Researcher: The most striking feature of this site is a glutamine on a helix of the target, where side chains from the binder's framework and second binding loop converge. The target is thioredoxin from Chryseobacterium lacus, perhaps one domain of it, and the binder is a nanobody. Numbering runs sequentially along each chain as shown.

Target sequence: MKNKLTKIVIVAGVIAIQPALAQETPNKETTQQKNNMLIGIHTSDEFEKAPYSDWYQKEYAEYTPDKASIEALKGTQLNQSRLTVFLGTWCGDSHREFPRFMKILHALDFPEDQLTIYALDRNKQSPDGDEKKFNILRVPTFIIHQDGNETGRIIEYPQSGWLEKDLLEILNRTP

Starting nanobody: EVQLVESGGGVVQPGGSLRLSCVASRIISGHSVLAWYRQTPGNQRDWLATIFRRRNRFYADSVKGRFTVSRDNAKNTVYLQMNSLRPEDTALYYCRDLTGGYWGQGTLVTVSS

Backbone model:
Amino acid sequence: MKNKLTKIVIVAGVIAIQPALAQETPNKETTQQKNNMLIGIHTSDEFEKAPYSDWYQKEYAEYTPDKASIEALKGTQLNQSRLTVFLGTWCGDSHREFPRFMKILHALDFPEDQLTIYALDRNKQSPDGDEKKFNILRVPTFIIHQDGNETGRIIEYPQSGWLEKDLLEILNRTP
Amino acid sequence: EVQLVESGGGVVQPGGSLRLSCVASRIISGHSVLAWYRQTPGNQRDWLATIFRRRNRFYADSVKGRFTVSRDNAKNTVYLQMNSLRPEDTALYYCRDLTGGYWGQGTLVTVSS
Repeated sequence: MKNKLTKIVIVAGVIAIQPALAQETPNKETTQQKNNMLIGIHTSDEFEKAPYSDWYQKEYAEYTPDKASIEALKGTQLNQSRLTVFLGTWCGDSHREFPRFMKILHALDFPEDQLTIYALDRNKQSPDGDEKKFNILRVPTFIIHQDGNETGRIIEYPQSGWLEKDLLEILNRTP
Repeated sequence: EVQLVESGGGVVQPGGSLRLSCVASRIISGHSVLAWYRQTPGNQRDWLATIFRRRNRFYADSVKGRFTVSRDNAKNTVYLQMNSLRPEDTALYYCRDLTGGYWGQGTLVTVSS
């Protein structure tokens, strides 16, 4: 007898990609809640677009990371860590530190699928209460997790004056 | 140690066009952020345009609408297309790898008047 059908119908395997990526893709509705304010989870490339690009690209271009710290960070496990950022697009400290943080990560070729960015409202809140889960009281806050455990955080600004030096200090702590 | 070499500068009449190229000595990372600057004598280098890995582009107001930045990562090259050139565009033009902190040596553009 026949048949058939043997053609393997290529399933719309495209669907398998959509669920995971869509769940991690920034919420477009949240992005448009208020002019000039992002809320919720976003990706770094959204800050490269108007209106956020005005402060993002300026600070990115002007910051010169400490070369010795960048080289030392390459010898750490930073690129195997999960990084979480809480920021406010309304916040001047976030305008200064977040582009600098991204420049450091780019210089280290950090895998951005290991980076999560939360944008908070002026009350430092998110729709799902993510700030409470991480005990966030100030923005920006940069959090480092290794093997599921928080190993350190930088709150508002680096204590050393350079994000990459504070990161290096966190990564050089040994249990 | 990335060396950046600009080319394509020259003399052009007002209203004319030039295309500058900047070639890197080794593969530019897909995460590298690339920019063009220019400098007139006695002044600081002025930022003109930036292009990010995913081709988001930014321009200074003085060149917006006239200049276009682009990149070809397979050729380790970034370009600056300059249209509707004016005498005040006369300058030494520099390419910069913003992420790595490297500068090119510059290419001279003269818009004759």

How does the starting design sit on that glutamine?

Modeller: The glutamine is the target's Gln57. Binder Trp47, Phe52 and Phe58 pack on it, and Thr50 hydrogen-bonds to it. Around it, binder Arg54 pairs with target Asp45, and Asn56 bonds to Glu48. Binder His31 reaches His106 and Asp109, Val33 packs on Tyr60, Leu98 packs on Ala61, and Thr99 bonds to Tyr60. Structures and outcomes alike are computed, not measured: binding here means what a model's scoring of the interface predicts.

Researcher: The first candidate carries S29D, a mutation in CDR1. What happens?

Modeller: Predicted binding is reduced, so the baseline stays as it is. Ser29 has no steady target contact, and with Asp29 the model no longer places this part of the interface reliably. Next to it in the loop, binder His31 bonds to target Asp109, so a likely reason is that a second acid sits poorly near that aspartate.

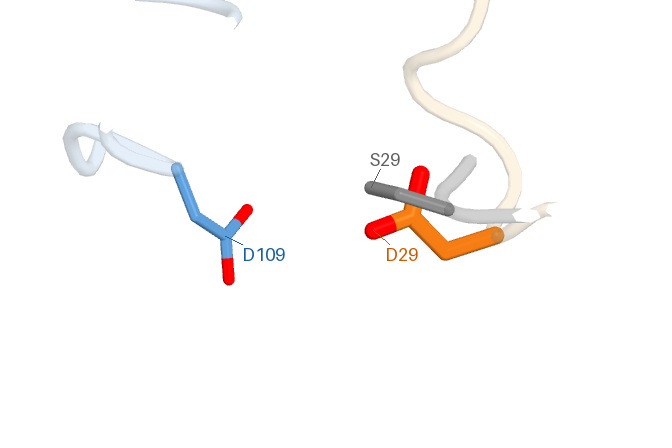
S29D in close-up, with the old side chain gray, the new one orange and target Asp109 blue. In every panel, a dashed line is a polar contact in that particular model; the discussion ignores those that don't recur across predictions.

Researcher: Next is a pair in CDR2, F52W with R54E. How does it fare?

Modeller: It leaves predicted binding greatly reduced, and the baseline is kept. Phe52 packs on target Glu48, Tyr56 and Gln57, while Arg54 forms a salt bridge with Asp45. Neither replacement is placed with confidence. R54E swaps a charge that attracts Asp45 for one that should repel it, which may contribute, but the pair cannot show how much each mutation costs.

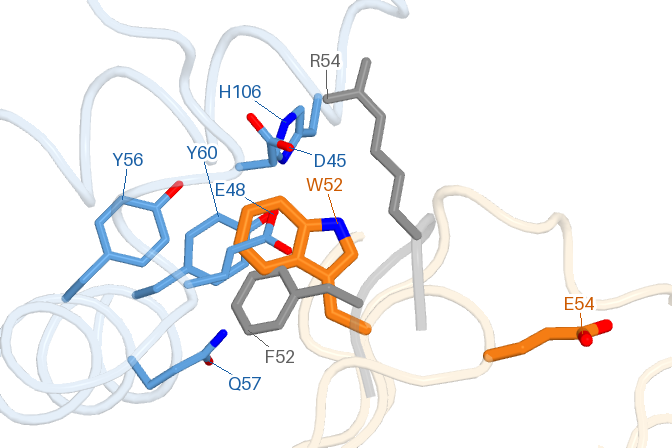
F52W and R54E in close-up, with target Asp45, Glu48, Tyr56, Gln57, Tyr60 and His106.

Researcher: Then a candidate in CDR3, L98K. What does lysine do there?

Modeller: Predicted binding is greatly reduced, and the baseline does not change. Leu98 packs on target Ala61, and its backbone hydrogen-bonds to target Lys103. Lys98 has no dependable placement. The probable problem is charge: the mutation brings a second positive group close to Lys103.

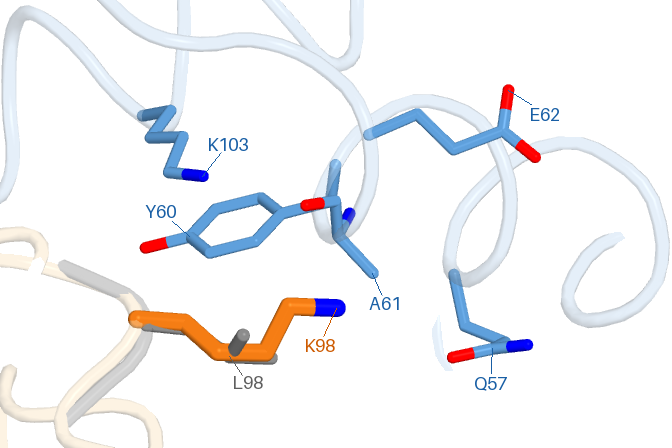
L98K laid onto the earlier design's pose, with target Gln57, Tyr60, Ala61, Glu62 and Lys103.

Researcher: What about L34M, back in CDR1?

Modeller: Here predicted binding is improved, and L34M joins the baseline. Residue 34 has no steady target contact as leucine or as methionine. The one change at the interface is elsewhere: binder Arg53 now packs on target His106. Nothing in the contacts shows how the mutation would cause that, so the gain is largely unexplained.

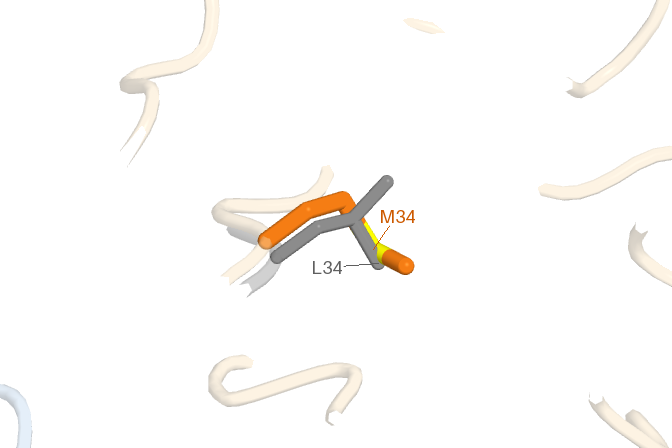
L34M in close-up, where no target residue is close enough to be drawn.

Researcher: Position 52 again, this time alone: F52K.

Modeller: Predicted binding is greatly reduced; the baseline keeps Phe52. That phenylalanine packs on target Glu48, Tyr56 and Gln57, whereas Lys52 settles into no reliable position. A lysine might be expected to like Glu48, but it has no aromatic ring to lay against Tyr56, and that loss probably matters more.

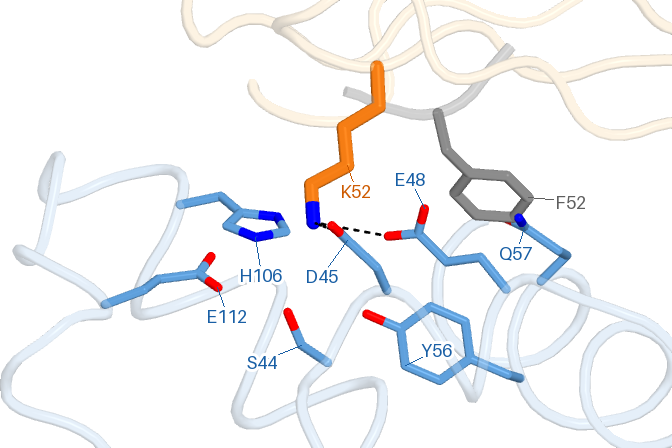
F52K in close-up, with target Ser44, Asp45, Glu48, Tyr56, Gln57, His106 and Glu112.

Researcher: And G101D, further along CDR3?

Modeller: Predicted binding is unchanged, so the mutation is not carried forward. Gly101 makes no steady contact, and Asp101 only grazes target Thr64 and Lys67. An acid near a lysine is reasonable chemistry, but the touch is probably too loose to count.

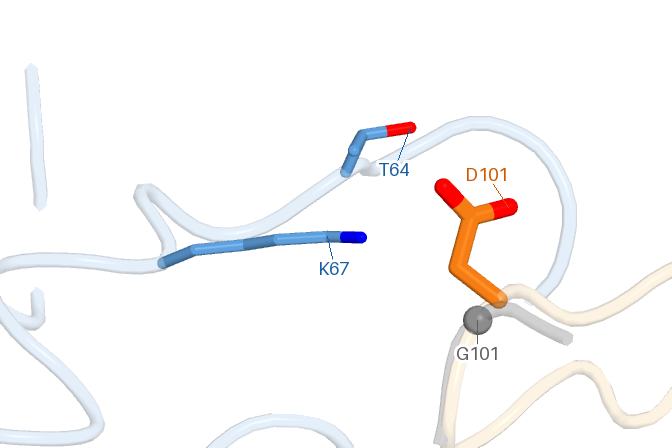
G101D in close-up, with target Thr64 and Lys67.

Researcher: The next candidate, F58N, replaces an aromatic residue in CDR2 with a small polar one. What is the result?

Modeller: Predicted binding is greatly improved, and the baseline now carries F58N as well as L34M. Phe58 packs on target Ser53, Asp54 and Gln57. Asn58 instead hydrogen-bonds to Gln57 and to the backbone of Glu48. Two other binder bonds appear, from Asn56 to the backbone of Asp45 and from Arg96 to the backbone of Ala61. The old neighbours are all polar, so an amide that can bond probably suits them better than a greasy ring.

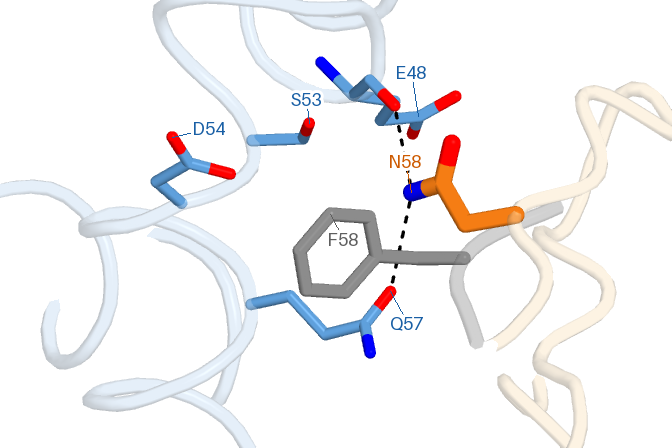
F58N in close-up, with target Glu48, Ser53, Asp54 and Gln57.

Researcher: With that in place, what does F52Y do?

Modeller: It leaves predicted binding unchanged, and Phe52 remains in the baseline. Tyr52 still packs on target Glu48 and Tyr56, though no longer on Gln57, and binder Asn58 loses its bond to Gln57. Keeping an aromatic ring at position 52 may be what preserves the prediction.

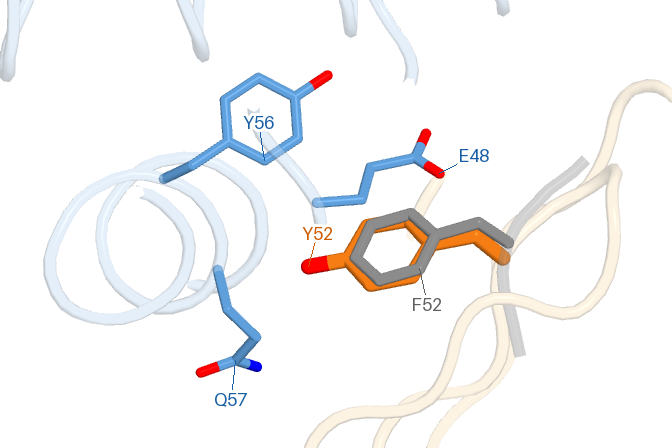
F52Y in close-up, with target Glu48, Tyr56 and Gln57.

Researcher: Could position 58 take a ring that also has a polar group? The candidate is N58Y.

Modeller: Predicted binding is reduced, and Asn58 stays. Tyr58 packs on target Ser53, Asp54 and Gln57 and bonds to Asp54, while binder Arg54 packs on Asp45. In exchange, Asn58's bonds to Gln57 and the Glu48 backbone disappear, as does binder Asn56's bond to the Asp45 backbone. The lost polar contacts seem to be worth more than the added packing.

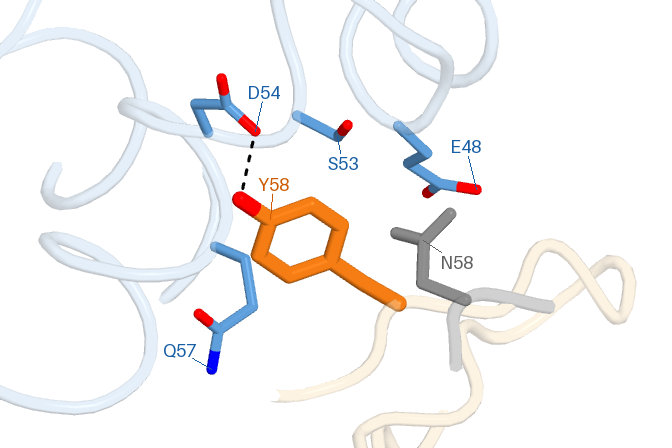
N58Y in close-up, with target Glu48, Ser53, Asp54 and Gln57.

Researcher: Now a pair across two loops: F52L in CDR2 and R96V in CDR3.

Modeller: The pair greatly reduces predicted binding, so neither mutation is kept. Phe52 packs on target Glu48, Tyr56 and Gln57, and Arg96 bonds to the backbone of Ala61. Neither Leu52 nor Val96 is confidently positioned. Leucine lacks the ring and valine cannot make a side-chain hydrogen bond, so either could be at fault; the candidate does not separate them.

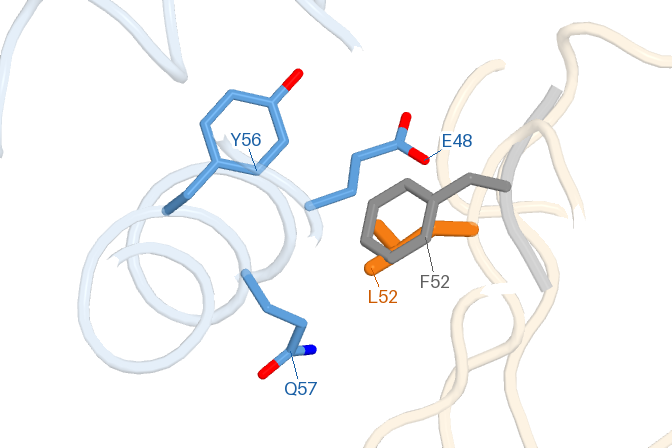
F52L, from the candidate that also carries R96V, in close-up with target Glu48, Tyr56 and Gln57.

Researcher: Back to position 98, with a larger hydrophobic residue: L98F.

Modeller: Predicted binding is reduced, and the baseline holds on to Leu98. Yet Phe98 still packs on target Tyr60 and Ala61, adds Gln57, and keeps the backbone bond to Lys103. The contacts look at least as full as before, so they do not explain the drop.

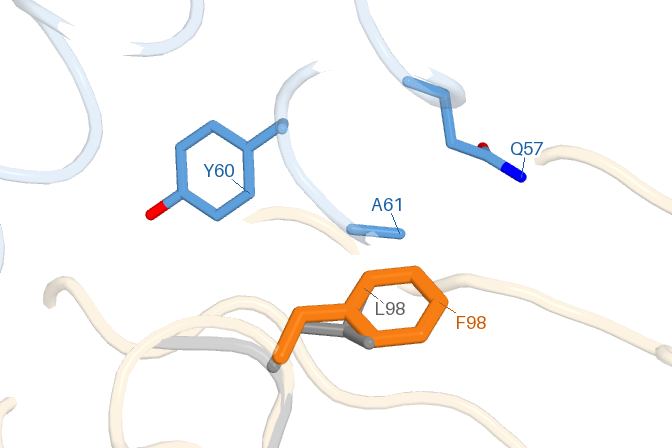
L98F in close-up, with target Gln57, Tyr60 and Ala61.

Researcher: And with no side chain there at all, L98G?

Modeller: That candidate has greatly reduced predicted binding, and the baseline stands. The backbone bond to target Lys103 survives, but the packing on Tyr60 and Ala61 goes, and binder Arg96 loses its bond to the Ala61 backbone. The backbone bond alone is apparently not enough; position 98 seems to need a side chain.

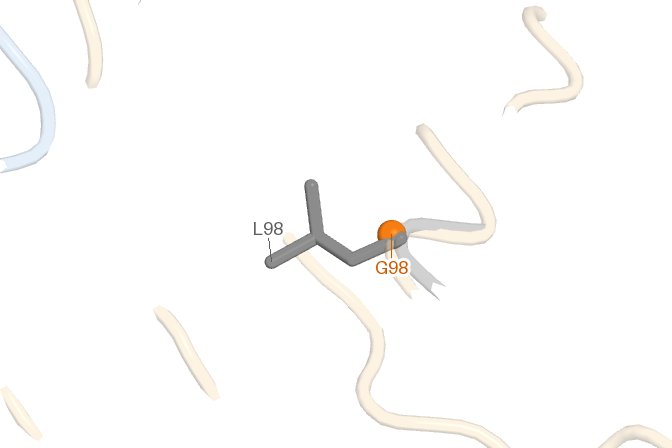
L98G in close-up, with the old binder laid onto the new pose and no target residue close enough to be drawn.

Researcher: The next candidate combines S32H in CDR1 with L98D in CDR3. How does it do?

Modeller: Predicted binding is improved, and both mutations enter the baseline. Asp98 keeps what Leu98 has: packing on target Tyr60 and Ala61, and a backbone bond to Lys103. His32 makes only faint contact with His106 and Ala107, where Ser32 has no steady contact. Binder Ser29 gains a bond to Asp109, while His31 loses its own bond there and Asn58 loses its bond to Gln57. Binder Arg96 now lies close to Lys103, a like charge. An acid near Lys103 is plausible chemistry, but the two mutations arrive together, so the credit cannot be assigned.

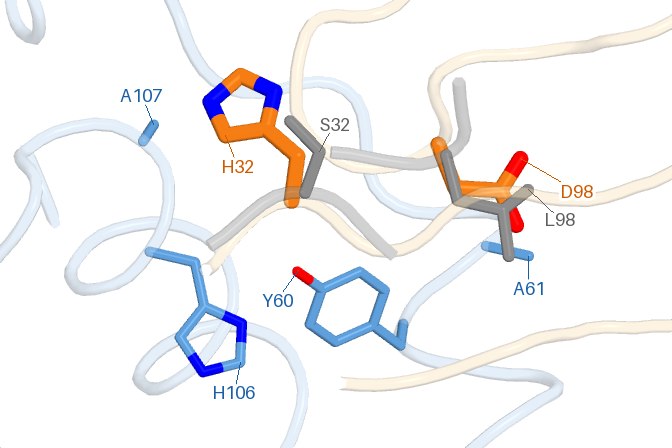
L98D and S32H in close-up, with target Tyr60, Ala61, His106 and Ala107.

Researcher: Does R54S change anything against this new baseline?

Modeller: Predicted binding is unchanged, and Arg54 is retained. In this baseline Arg54 no longer has a steady contact, whereas Ser54 bonds to target Glu48. Binder His32 also packs on His106, Asn58 regains its bond to Gln57, and Thr99 packs on Tyr60. Against that, Ser29 loses its bond to Asp109, and His31 no longer packs on His106 or Asp109. These gains and losses may simply offset each other.

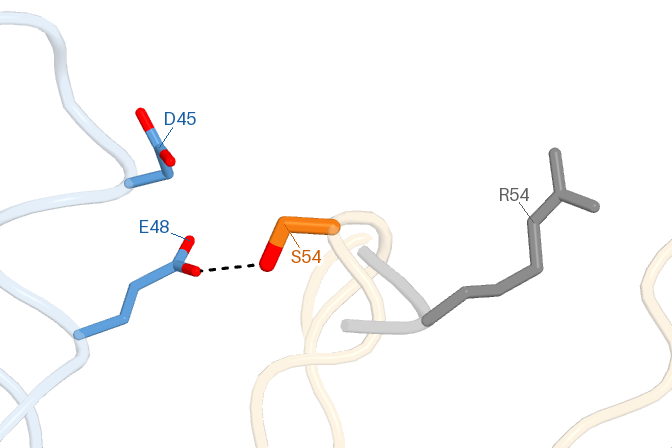
R54S in close-up, with the old binder laid onto the new pose and target Asp45 and Glu48 shown.

Researcher: What if the asparagine at position 56 in CDR2 becomes aromatic, N56F?

Modeller: Predicted binding is greatly reduced, and the baseline keeps Asn56. That residue bonds to target Glu48 and to the backbone of Asp45, and packs on Glu48 and Lys49. Phe56 packs on Asp45 and Lys49 but makes neither bond. Binder Asn58 regains its bond to Gln57, without rescuing the prediction. A phenylalanine side chain cannot hydrogen-bond as asparagine does, which probably explains much of the loss.

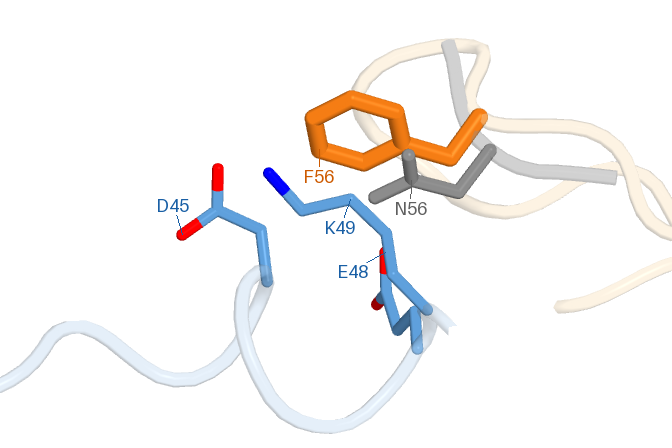
N56F in close-up, with target Asp45, Glu48 and Lys49.

Researcher: Does N56F behave differently when V33A, in CDR1, comes with it?

Modeller: No, predicted binding is again greatly reduced, and the baseline is untouched. Ala33 still packs on target Tyr60, as Val33 does. Phe56 packs on Asp45, Glu48 and Lys49, but Asn56's hydrogen bonds are missing once more, and a new one from binder Asn58 to Ser53 does not make up for them. N56F alone already brings a large drop, so it is the likelier cause; the effect of V33A by itself remains unknown.

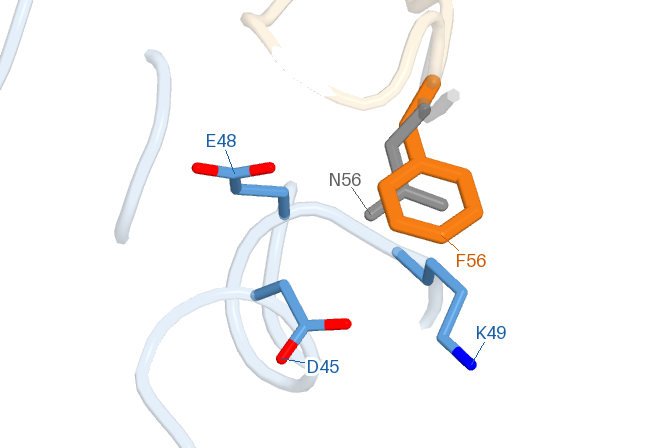
N56F, from the candidate that also carries V33A, in close-up with target Asp45, Glu48 and Lys49.

Researcher: Since Arg96 lies near a like charge, what does R96N do?

Modeller: Predicted binding is reduced, and Arg96 stays in the baseline. Asn96 has no steady contact, so the bond to the target's Ala61 backbone is gone. The like charge beside Lys103 goes too, and binder Asp98 now forms a salt bridge with that lysine. Arg53 packs on His106, and Asn58 bonds to Gln57. Even so, the prediction falls, which suggests that Arg96's own bond is worth more than the relief in charge.

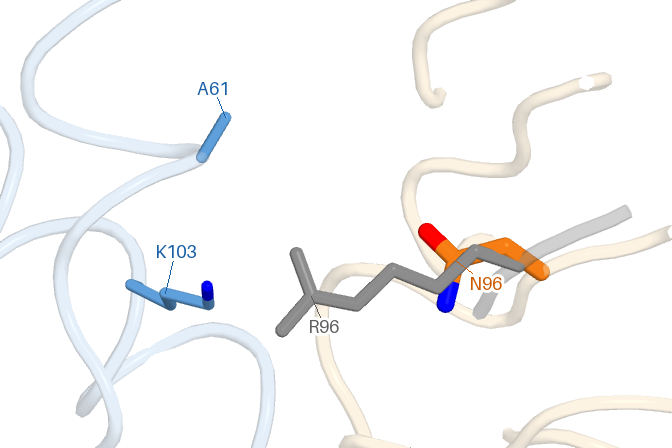
R96N in close-up, with target Ala61 and Lys103.

Researcher: Which design is the overall best, then?

Modeller: It is the baseline as it now stands, the start plus L34M, F58N, S32H and L98D. Its predicted binding is greatly improved over the starting design.

Final design: EVQLVESGGGVVQPGGSLRLSCVASRIISGHHVMAWYRQTPGNQRDWLATIFRRRNRNYADSVKGRFTVSRDNAKNTVYLQMNSLRPEDTALYYCRDDTGGYWGQGTLVTVSS

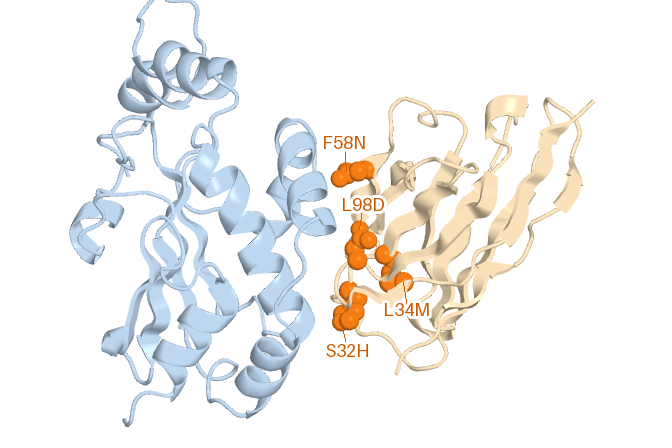
The whole final complex, with the target pale blue, the binder pale orange, and the side chains that differ from the start as orange spheres.

Researcher: What does this target want from a binder?

Modeller: The predictions favor an aromatic ring at binder position 52, against target Glu48 and Tyr56: phenylalanine and tyrosine score alike, and lysine fails. Tryptophan and leucine also do badly there, but only alongside other mutations. Positions 56 and 58 favor asparagine, whose hydrogen bonds reach the stretch from Asp45 to Gln57; aromatic replacements lower the prediction at both. At position 96, arginine is favored for its bond to the Ala61 backbone.

Position 98 needs a side chain beside Tyr60, Ala61 and Lys103. Lysine and glycine are the ones to avoid most, and phenylalanine is also worse than leucine. Aspartate does well, though only together with S32H. Near Asp109, an added acid at position 29 is best avoided. Position 54 tolerates serine in the later baseline, while glutamate is tested only in a failing pair. Methionine at 34 helps for reasons the contacts do not show. Trp47, Thr50 and Thr99 also touch the target, but with no mutations tried there, their importance is still open.